# A nanobody against the helices of a PhoU homolog

How can a binder cover hydrophobic side chains when they lie among charged ones? Burying a leucine or isoleucine is generally favorable, but burying the glutamate next door strips away its water, and something must replace those hydrogen bonds. That was the problem posed by a largely helical site on our target, a bacterial homolog of the phosphate-specific transport system accessory protein PhoU.

The target sequence was: MKKASEIGHTVKAFDEDLGGLRALICEMGGLTEIALTSTLEALIHSNKELAAQIVEKDKEIDALEIEAERVAMRIISLRAPLADDLRDVIAAMKISGILERMADYAKNIAKRVPILQNMVSIHPVPVLPVMGEMVSEMVRNVLDAYAARDPKKALHVAEYDMEVDGLYNNLFRILLTYMMEDSGRISTCIHLMFIAKNLERIGDHATNIAEMVYFAATGKQMPERTRGKDLLASEGS

The starting nanobody was: EVQLVESGGGVVQPGGSLRLSCVASRITVSSRSMAWYRQTPGNQRDWLATIYRRGYTLYADSVKGRFTVSRDNAKNTVYLQMNSLRPEDTALYYCRDGLGYYWGQGTLVTVSS

Here is the predicted structure of the unmutated complex.
């Protein structure tokens, strides 16, 4: 028979604490999704006022990360959670850090908006808005997977990362071509490459969250991405 | 094809109020960001407000506290409530899909005595 803890205090208080932690993560996730979406809006439409607001709003996400880590440590210290519940707390804590880094990458993109307005205009690169939309969709879906504890949806999000990597490589080559054609475009193209790399990083981080969701729900590590394996494993076919 | 139709513009005295509507087709306003812009002749379109998928809103400093963006998901419509209108608010007002390239035709707001 378990000693010391009040039985109702142990079970009910833990469920409430864990629910509070998950609510903080969902709030962080919502703000991170807004940061990415608003950054892409500012970039696509050359909106430097919106870009400036995104940079200012990053502090809200930072504050929520601090609170989420504090709550997670409190749960671990006071409740001594068992294996499945410990996985949930650890996943939430890791996800909060990943969300803050994703918001930082969105902020880095937003900082390029006023710089690009002052530079030589190049023809729009359609790959960049497509890449941004795809990464935004990954973020949206991984947060929905977290909220639902849905490992299948998490796995599906991770499959998108190869498409983002492909778009990044394609964009990289397009921008190199522009720079070789006209040295006056080099500075603009470098900033666009920086933006594309930050988007690729956000996609990588969305995949990391998907891995944490999968682990929290199943107790197992997410399998390697099958799309890359399919290319290598097209044996005999 | 995405279509956005703005309405509700008109002539109003300084200090007055108007509510603009933007009815969308071929997109769902609740599943994406939607934004309001305005334009005076010879100038770039100025961003005013955006409402995001989760209901969060952002405003340009020039309209914060006076304008409110909202939506009605059942009507697939985005609104801009404009209060304490000033002569400098006279412009053609547009709604737009926040990440897309689709603009409406605009609705004219004139603030004059």
């Amino acid at each position: 028979m378990k000693k010391a803890s009040e039985i109702g205090h142990t079970v009910k208080a833990f469920d409430e604490d864990l629910g509070g932690l998950r609510a903080l993560i969902c709030e962080m996730g919502g703000l991170t999704e807004i940061a990415l979406t608003s950054t892409l809006e500012a970039l696509i439409h050359s909106n430097k006022e919106l870009a400036a607001q995104i940079v200012e709003k990053d502090k809200e996400i930072d504050a929520l990360e601090i609170e989420a880590e504090r709550v997670a440590m409190r749960i671990i210290s006071l409740r001594a959670p068992l294996a499945d519940d410990l996985r949930d707390v650890i996943a939430a804590m890791k996800i909060s850090g990943i969300l803050e880094r994703m918001a930082d990458y969105a902020k880095n993109i937003a900082k390029r908006v006023p710089i690009l307005q002052n530079m030589v205009s190049i023809h729009p690169v359609p790959v960049l808005p497509v890449m941004g939309e795809m990464v935004s969709e990954m973020v949206r879906n991984v947060l929905d997977a977290y909220a639902a504890r849905d490992p299948k949806k998490a796995l599906h999000v991770a499959e998108y990362d190869m498409e983002v990597d492909g778009l990044y490589n394609n964009l990289f080559r397009i921008l190199l071509t522009y720079m070789m054609e006209d040295s006056g475009r080099i500075s603009t193209c470098i900033h666009l490459m920086f933006i594309a790399k930050n988007l690729e990083r956000i996609g990588d981080h969305a995949t990391n969250i998907a891995e944490m969701v999968y682990f929290a729900a199943t107790g197992k590590q997410m399998p390697e991405r099958t799309r890359g394996k399919d290319l290598l494993a097209s044996e005999g076919s | 094809e995405v279509q956005l139709v703005e309405s509700g513009g008109g002539v109003v005295q300084p200090g007055g109020s108007l509510r603009l509507s933007c009815v969308a087709s071929r997109i769902t306003v609740s599943s994406r960001s939607m934004a309001w812009y305005r334009q005076t002749p010879g100038n770039q379109r100025d961003w005013l407000a955006t409402i995001y998928r989760r209901g969060y809103t952002l405003y340009a400093d020039s309209v914060k506290g006076r304008f409110t963006v909202s939506r009605d998901n059942a009507k697939n419509t985005v609104y801009l409530q404009m209060n304490s209108l000033r002569p400098e608010d006279t412009a053609l007002y547009y709604c737009r899909d926040g990440l897309g390239y689709y603009w409406g035709q605009g609705t004219l707001v004139t603030v004059s005595s």

Numbering ran sequentially along each chain and did not follow an antibody scheme. Every structure, and every verdict on whether a mutation helped, hurt or left binding alone, came from computation rather than measurement.

In the starting model, the binder's second complementarity-determining region, CDR2, lay along the target helix carrying Ile34 and Glu41, while CDR3 met target His45. From the binder's framework, Trp47 rested against target Asn47, Glu49, Leu50 and Gln53.

## The CDR2 tyrosines and CDR3 position 99

Round one mutated the binder's tyrosine 52 to leucine and tyrosine 56 to glutamine, and the result was far inferior to the starting design by the score. Tyr52 had covered target Ile34, Thr37 and Ser38 while hydrogen bonding to Glu41. Tyr56 had lain against target Leu31 and Ile34, with a hydrogen bond to Lys57. Tyrosine offers both a broad ring and a polar tip, a pairing that neither replacement reproduces. The variant could not be placed reliably on the target, and the blame could not be divided.

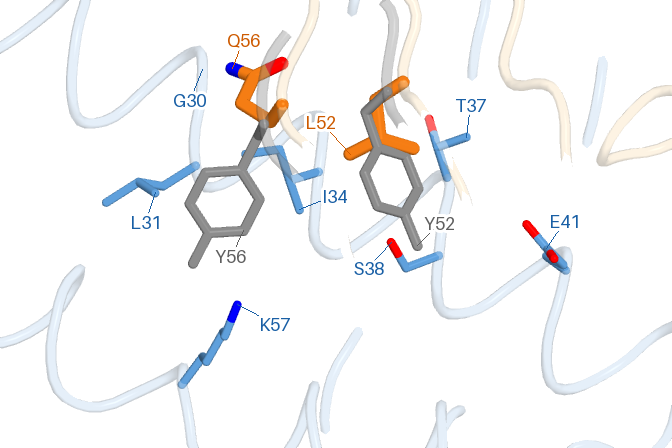
Binder tyrosine 52 to leucine and tyrosine 56 to glutamine, with old side chains gray, new ones orange, and target residues including Ile34, Glu41 and Lys57 blue. These views use one predicted model apiece and draw its polar contacts as dashes; the discussion ignores those that don't recur across predictions.

In round two, binder tyrosine 59 to histidine and leucine 99 to valine left the score about level. Position 59, in CDR2, bonded to target Gln53 through its backbone, and histidine did the same. In CDR3, the shorter Val99 still touched target Leu40 and Glu41 but no longer reached Thr37. Elsewhere, binder Arg53 lost its salt bridge to target Asp144, and binder Tyr56 and Leu58 lost contact with target Leu31 and Lys57, respectively. These losses apparently cost little, but the starting design remained the current lead.

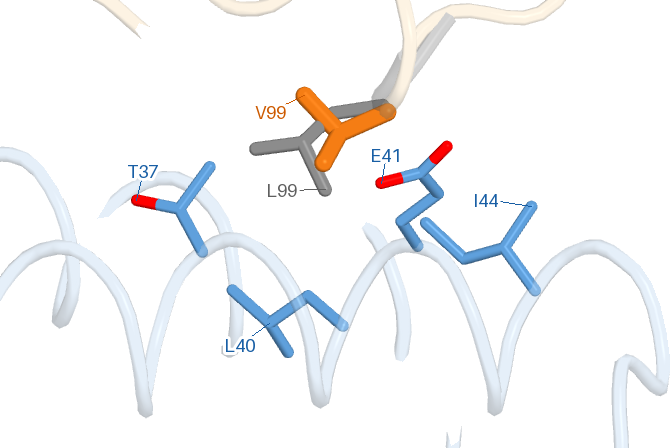
Binder leucine 99 to valine, beside target Thr37, Leu40, Glu41 and Ile44.

Round three took binder tyrosine 56 to leucine and leucine 99 to phenylalanine. By the score, this pair was far inferior to the current lead. Leucine could not supply the tyrosine's hydrogen bond to target Lys57, and phenylalanine may have been too bulky for the space by target Thr37, Leu40 and Glu41. With no trustworthy model of the complex, both ideas remained conjecture.

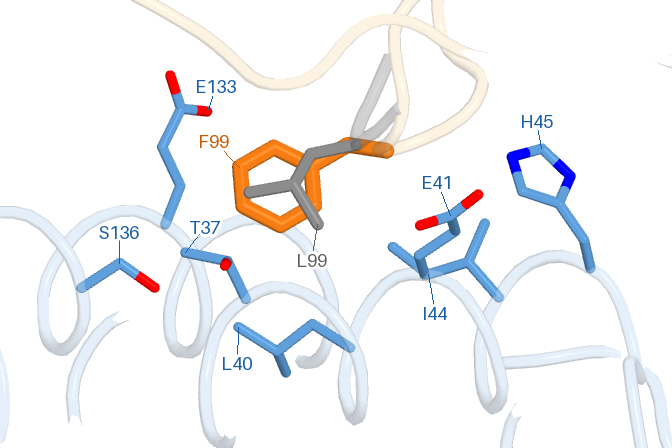
Binder leucine 99 to phenylalanine, with target residues including Leu40, Glu41, Ile44 and Glu133.

## Around target Thr37 and Glu41

Round four changed binder serine 33 to alanine and glycine 98 to serine, which proved superior by the score. Position 33, in CDR1, only grazed target Thr37 before and after. In CDR3, Ser98 kept the backbone hydrogen bond to target His45 and added packing and a hydrogen bond with Glu41, although binder Arg96 lost its bond to target His45. A hydroxyl partner for the glutamate was a plausible benefit, but neither mutation was tested alone. Both were carried forward in the current lead.

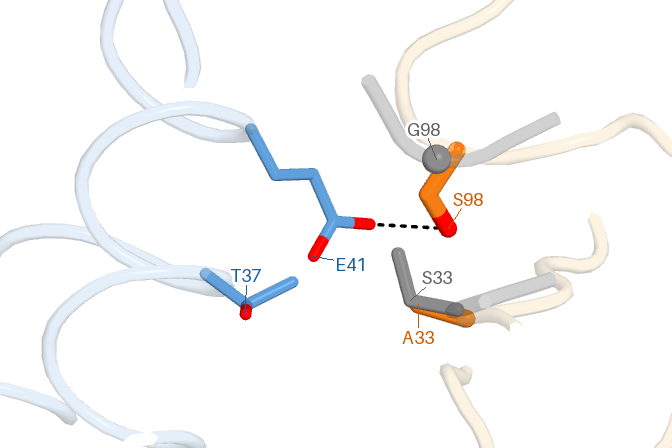
Binder glycine 98 to serine and serine 33 to alanine, near target Thr37 and Glu41.

Binder alanine 33 to leucine and tyrosine 52 to arginine came in round five, and the score marked them as far inferior. No dependable binding arrangement emerged. Arginine might seem a natural partner for target Glu41, but its flexible, charged chain was probably a poor substitute for a ring over target Ile34, Thr37 and Ser38. Leucine may also have crowded the spot where alanine had just brushed target Thr37.

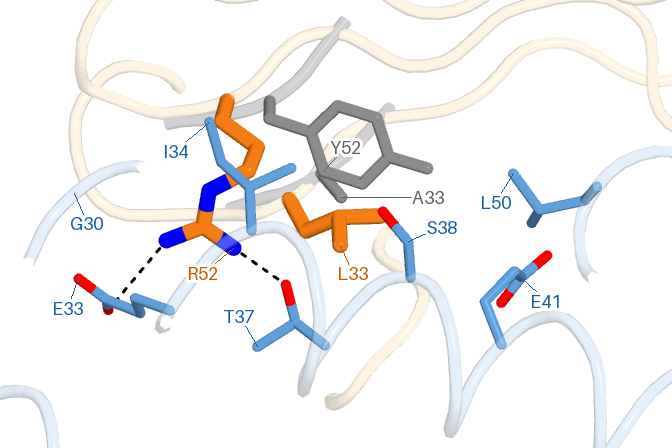
Binder tyrosine 52 to arginine and alanine 33 to leucine, facing target Ile34, Thr37, Ser38 and Glu41.

Round six combined binder tyrosine 56 to leucine with serine 98 to glycine, giving a design far inferior by the score. Leu56 touched target Ile34 and Lys57, whereas the tyrosine had spanned Leu31 and Ile34. Gly98 retained the backbone bond to target His45 but gave up the contacts with Glu41, and binder Arg96 regained its bond to target His45. Either the uncovered target Leu31 or the missing serine could have mattered. The current lead kept Tyr56 and Ser98.

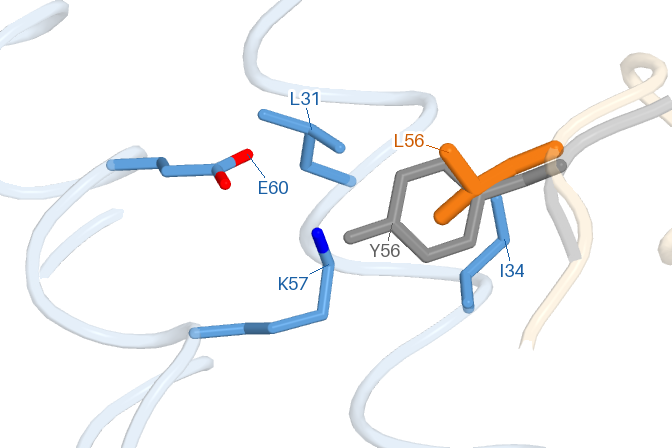
Binder tyrosine 56 to leucine, among target Leu31, Ile34, Lys57 and Glu60.

## The edges of the interface

In round seven, the binder's arginine 32 went to lysine and tyrosine 59 to phenylalanine. The variant was superior by the score and became the current lead. Position 32, in CDR1, had no lasting contact with the target in either form, and Phe59 preserved the backbone hydrogen bond to target Gln53, which needed no side-chain hydroxyl. The contacts did not explain this gain.

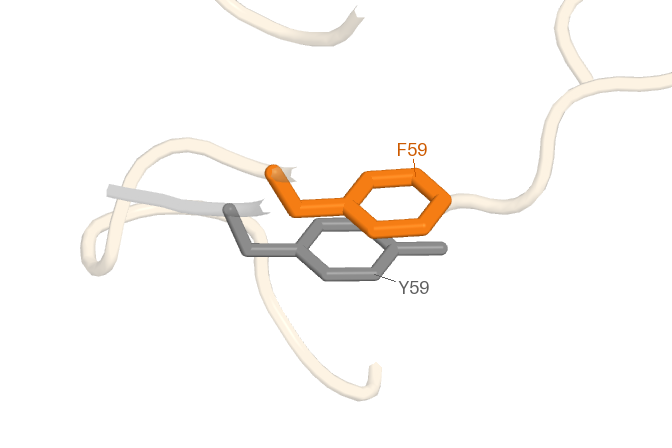
Binder tyrosine 59 to phenylalanine, with no target residue near enough to be drawn.

## The hydroxyl groups facing target Glu41

Round eight mutated binder tyrosine 52 to phenylalanine and tyrosine 56 to isoleucine, with a far inferior score. Phe52 still covered target Ile34, Thr37 and Ser38 but had no hydroxyl for Glu41. Ile56 held only target Ile34, whereas Tyr56 in this lead had also touched Leu31 and hydrogen bonded to Lys57.

Neighboring contacts shifted too. The binder's framework Tyr37 gained a hydrogen bond to target Glu41 and contact with His45, binder Arg53 settled against target Glu33, and binder Leu99 came away from target Glu41. The result suggested that a ring alone was insufficient at binder position 52, although the mutation at 56 prevented a clean test.

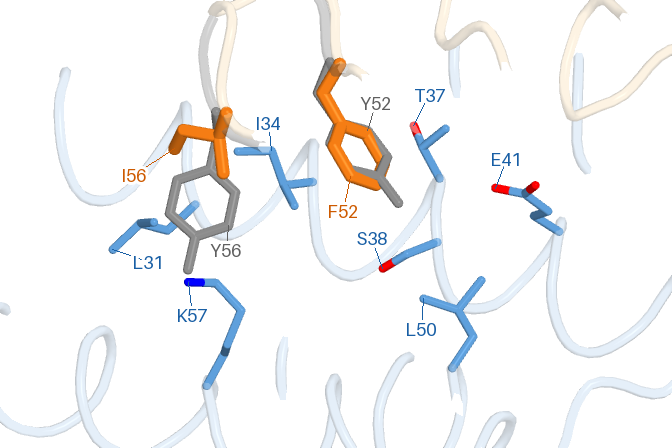
Binder tyrosine 52 to phenylalanine and tyrosine 56 to isoleucine, with target residues including Leu31, Ile34, Glu41 and Lys57.

For round nine, binder tyrosine 52 to threonine was paired with serine 98 to asparagine. The score put this variant far below the current lead. Both original residues had hydrogen bonded to target Glu41, and both replacements could do so in principle, yet the model found no convincing placement. Threonine probably held its hydroxyl too near the backbone to stand in for tyrosine, and asparagine would have required more room than serine.

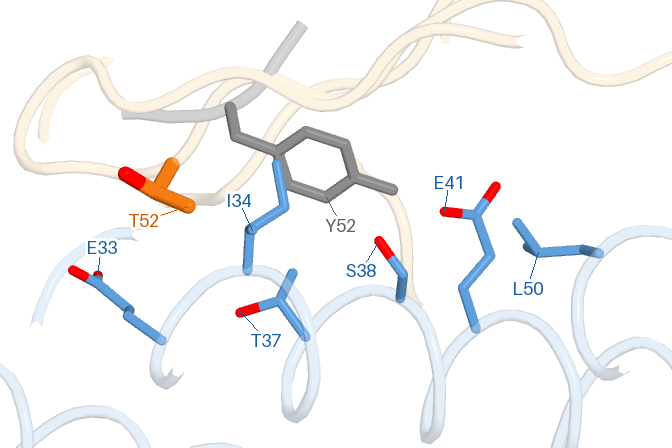
Binder tyrosine 52 to threonine, opposite target Ile34, Thr37, Ser38 and Glu41.

Round ten, binder threonine 50 to arginine with serine 98 to alanine, was also far inferior by the score. Thr50 in CDR2 and Ser98 in CDR3 had each nestled against target Glu41 and hydrogen bonded to it. The mutations removed both hydroxyls, and the new contacts could not be established. One reading was that arginine, despite its complementary charge, was too large for a space that suited threonine.

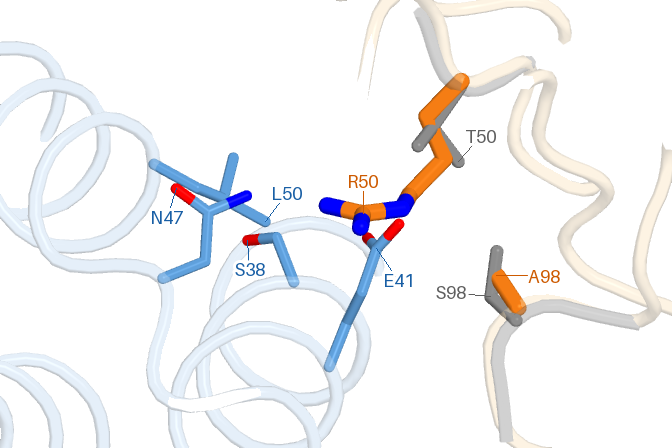
Binder threonine 50 to arginine and serine 98 to alanine, overlaid on the earlier design's pose near target Ser38, Glu41, Asn47 and Leu50.

## CDR3 and target His45

Round eleven changed binder arginine 96 to leucine and serine 98 to glycine. This design was superior by the score, and both mutations entered the current lead. Leu96, like the arginine before it, made only glancing contact with target His45. Gly98 gave up the contacts with target Glu41 and kept its backbone bond to His45.

The new contacts appeared nearby: binder Tyr37 leaned on target His45, binder Leu99 reached target Ile44, and binder Gly100 recovered a backbone hydrogen bond to target His45 seen in the starting model. The loop may have seated itself better. Evidently Ser98 was dispensable in this setting, which cautioned against blaming round six on glycine alone.

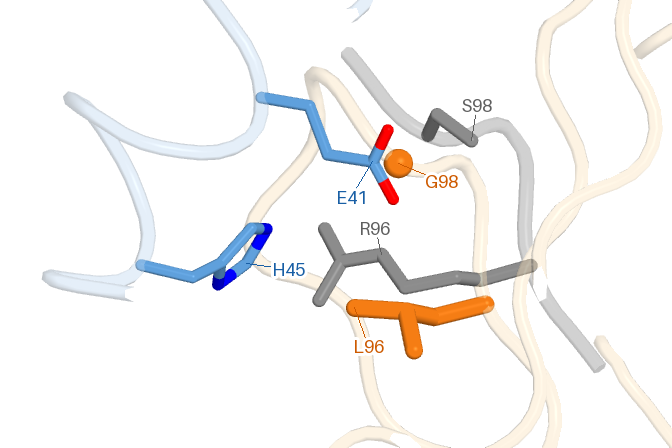
Binder serine 98 to glycine and arginine 96 to leucine, beside target Glu41 and His45.

## The patch at target Leu31 and Ile34

In round twelve, binder arginine 54 to leucine and tyrosine 56 to isoleucine scored on a par with the current lead and were not adopted. In CDR2, Arg54's salt bridges to target Glu33 and Asp144 gave way to leucine packing against Gly30. Ile56 kept target Ile34 and lost Leu31. The new packing may have offset the losses, or the salt bridges may have contributed little, as is common near water. Because Ile56 was tolerated here, suspicion for round eight fell more heavily on the missing hydroxyl of Tyr52.

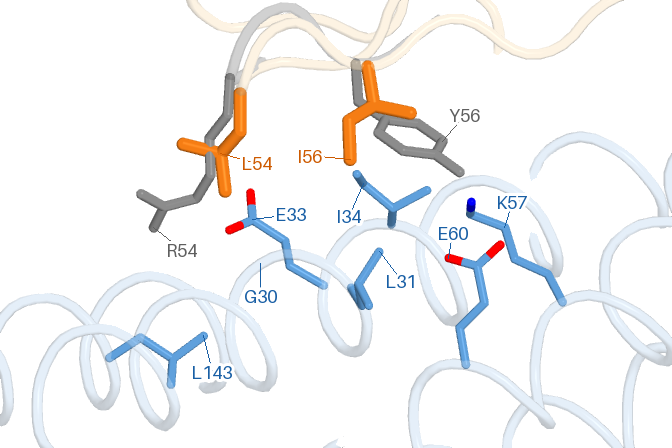
Binder arginine 54 to leucine and tyrosine 56 to isoleucine, with target residues including Gly30, Leu31, Glu33 and Ile34.

Round thirteen took binder tyrosine 52 to leucine and tyrosine 56 to leucine, and the outcome was far inferior by the score. The rings had together covered target Leu31, Ile34, Thr37 and Ser38, whereas the variant had no well-defined position on the target. Leucines preserved hydrophobic character but offered nothing to replace the bond from binder Tyr52 to target Glu41, a likely part of the loss.

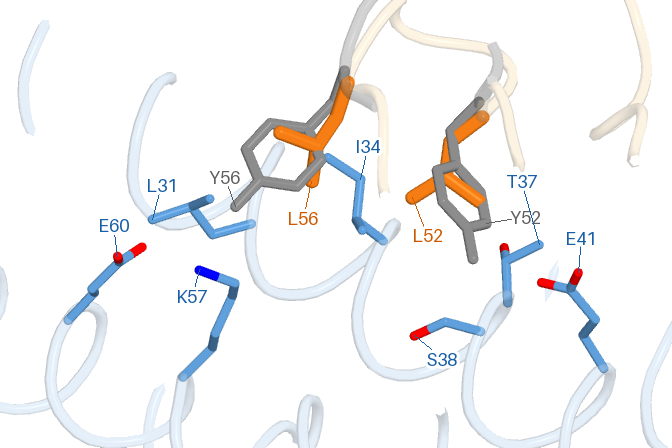
Binder tyrosines 52 and 56 to leucine, superimposed on the earlier design's pose near target Leu31, Ile34, Glu41 and Lys57.

Round fourteen mutated binder tyrosine 56 to lysine and glycine 100 to serine. By the score it was far inferior to the current lead. The complex was too uncertain to read contacts from. Lysine would have brought a charge to where the ring had covered target Leu31 and Ile34, and serine may have disturbed the CDR3 backbone shape that let Gly100 bond to target His45.

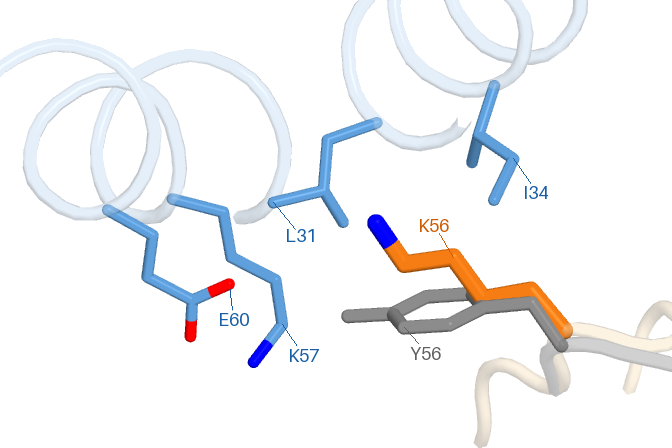
Binder tyrosine 56 to lysine, placed on the earlier design's pose beside target Leu31, Ile34, Lys57 and Glu60.

## The whole interface

The best design was the lead from round eleven, far superior to the start by the score and with a confidently predicted interface. It carried arginine 32 to lysine, serine 33 to alanine, tyrosine 59 to phenylalanine and arginine 96 to leucine, with position 98 back at glycine.

Its sequence was: EVQLVESGGGVVQPGGSLRLSCVASRITVSSKAMAWYRQTPGNQRDWLATIYRRGYTLFADSVKGRFTVSRDNAKNTVYLQMNSLRPEDTALYYCLDGLGYYWGQGTLVTVSS

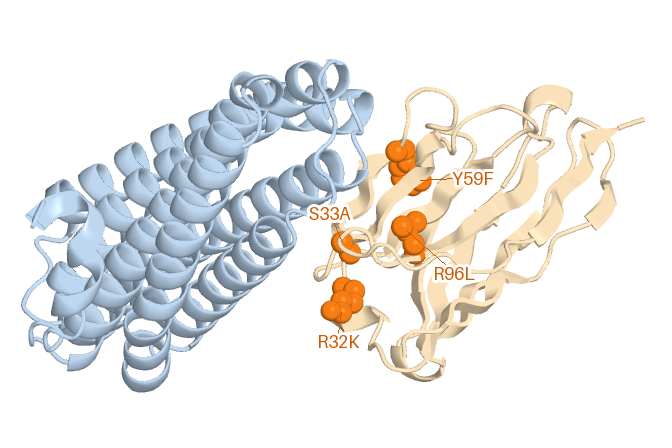
The final complex, with the target pale blue, the binder pale orange, and side chains that differ from the start as orange spheres.

What, then, did this target want? The predictions favored tyrosine at binder position 52, with its ring over target Ile34, Thr37 and Ser38 and its hydroxyl joining the small binder Thr50 at target Glu41. Every replacement of either fared badly, though always alongside another mutation. At binder position 56 they favored tyrosine over target Leu31 and Ile34, with isoleucine tolerated in one pairing.

In CDR3, the favored arrangement had Gly98 and Gly100 offering their backbones to target His45, and an aliphatic residue at 99 against target Leu40. Binder Trp47 supplied framework packing, and binder Arg53 paired with target Glu33 and Asp144, while binder Arg54 appeared replaceable.

The predictions argued against long, charged side chains at binder positions 50, 52 and 56, and against losing either the ring or the hydroxyl at 52. They favored preserving that core and adjusting the side chains around it that made little direct contact with the target.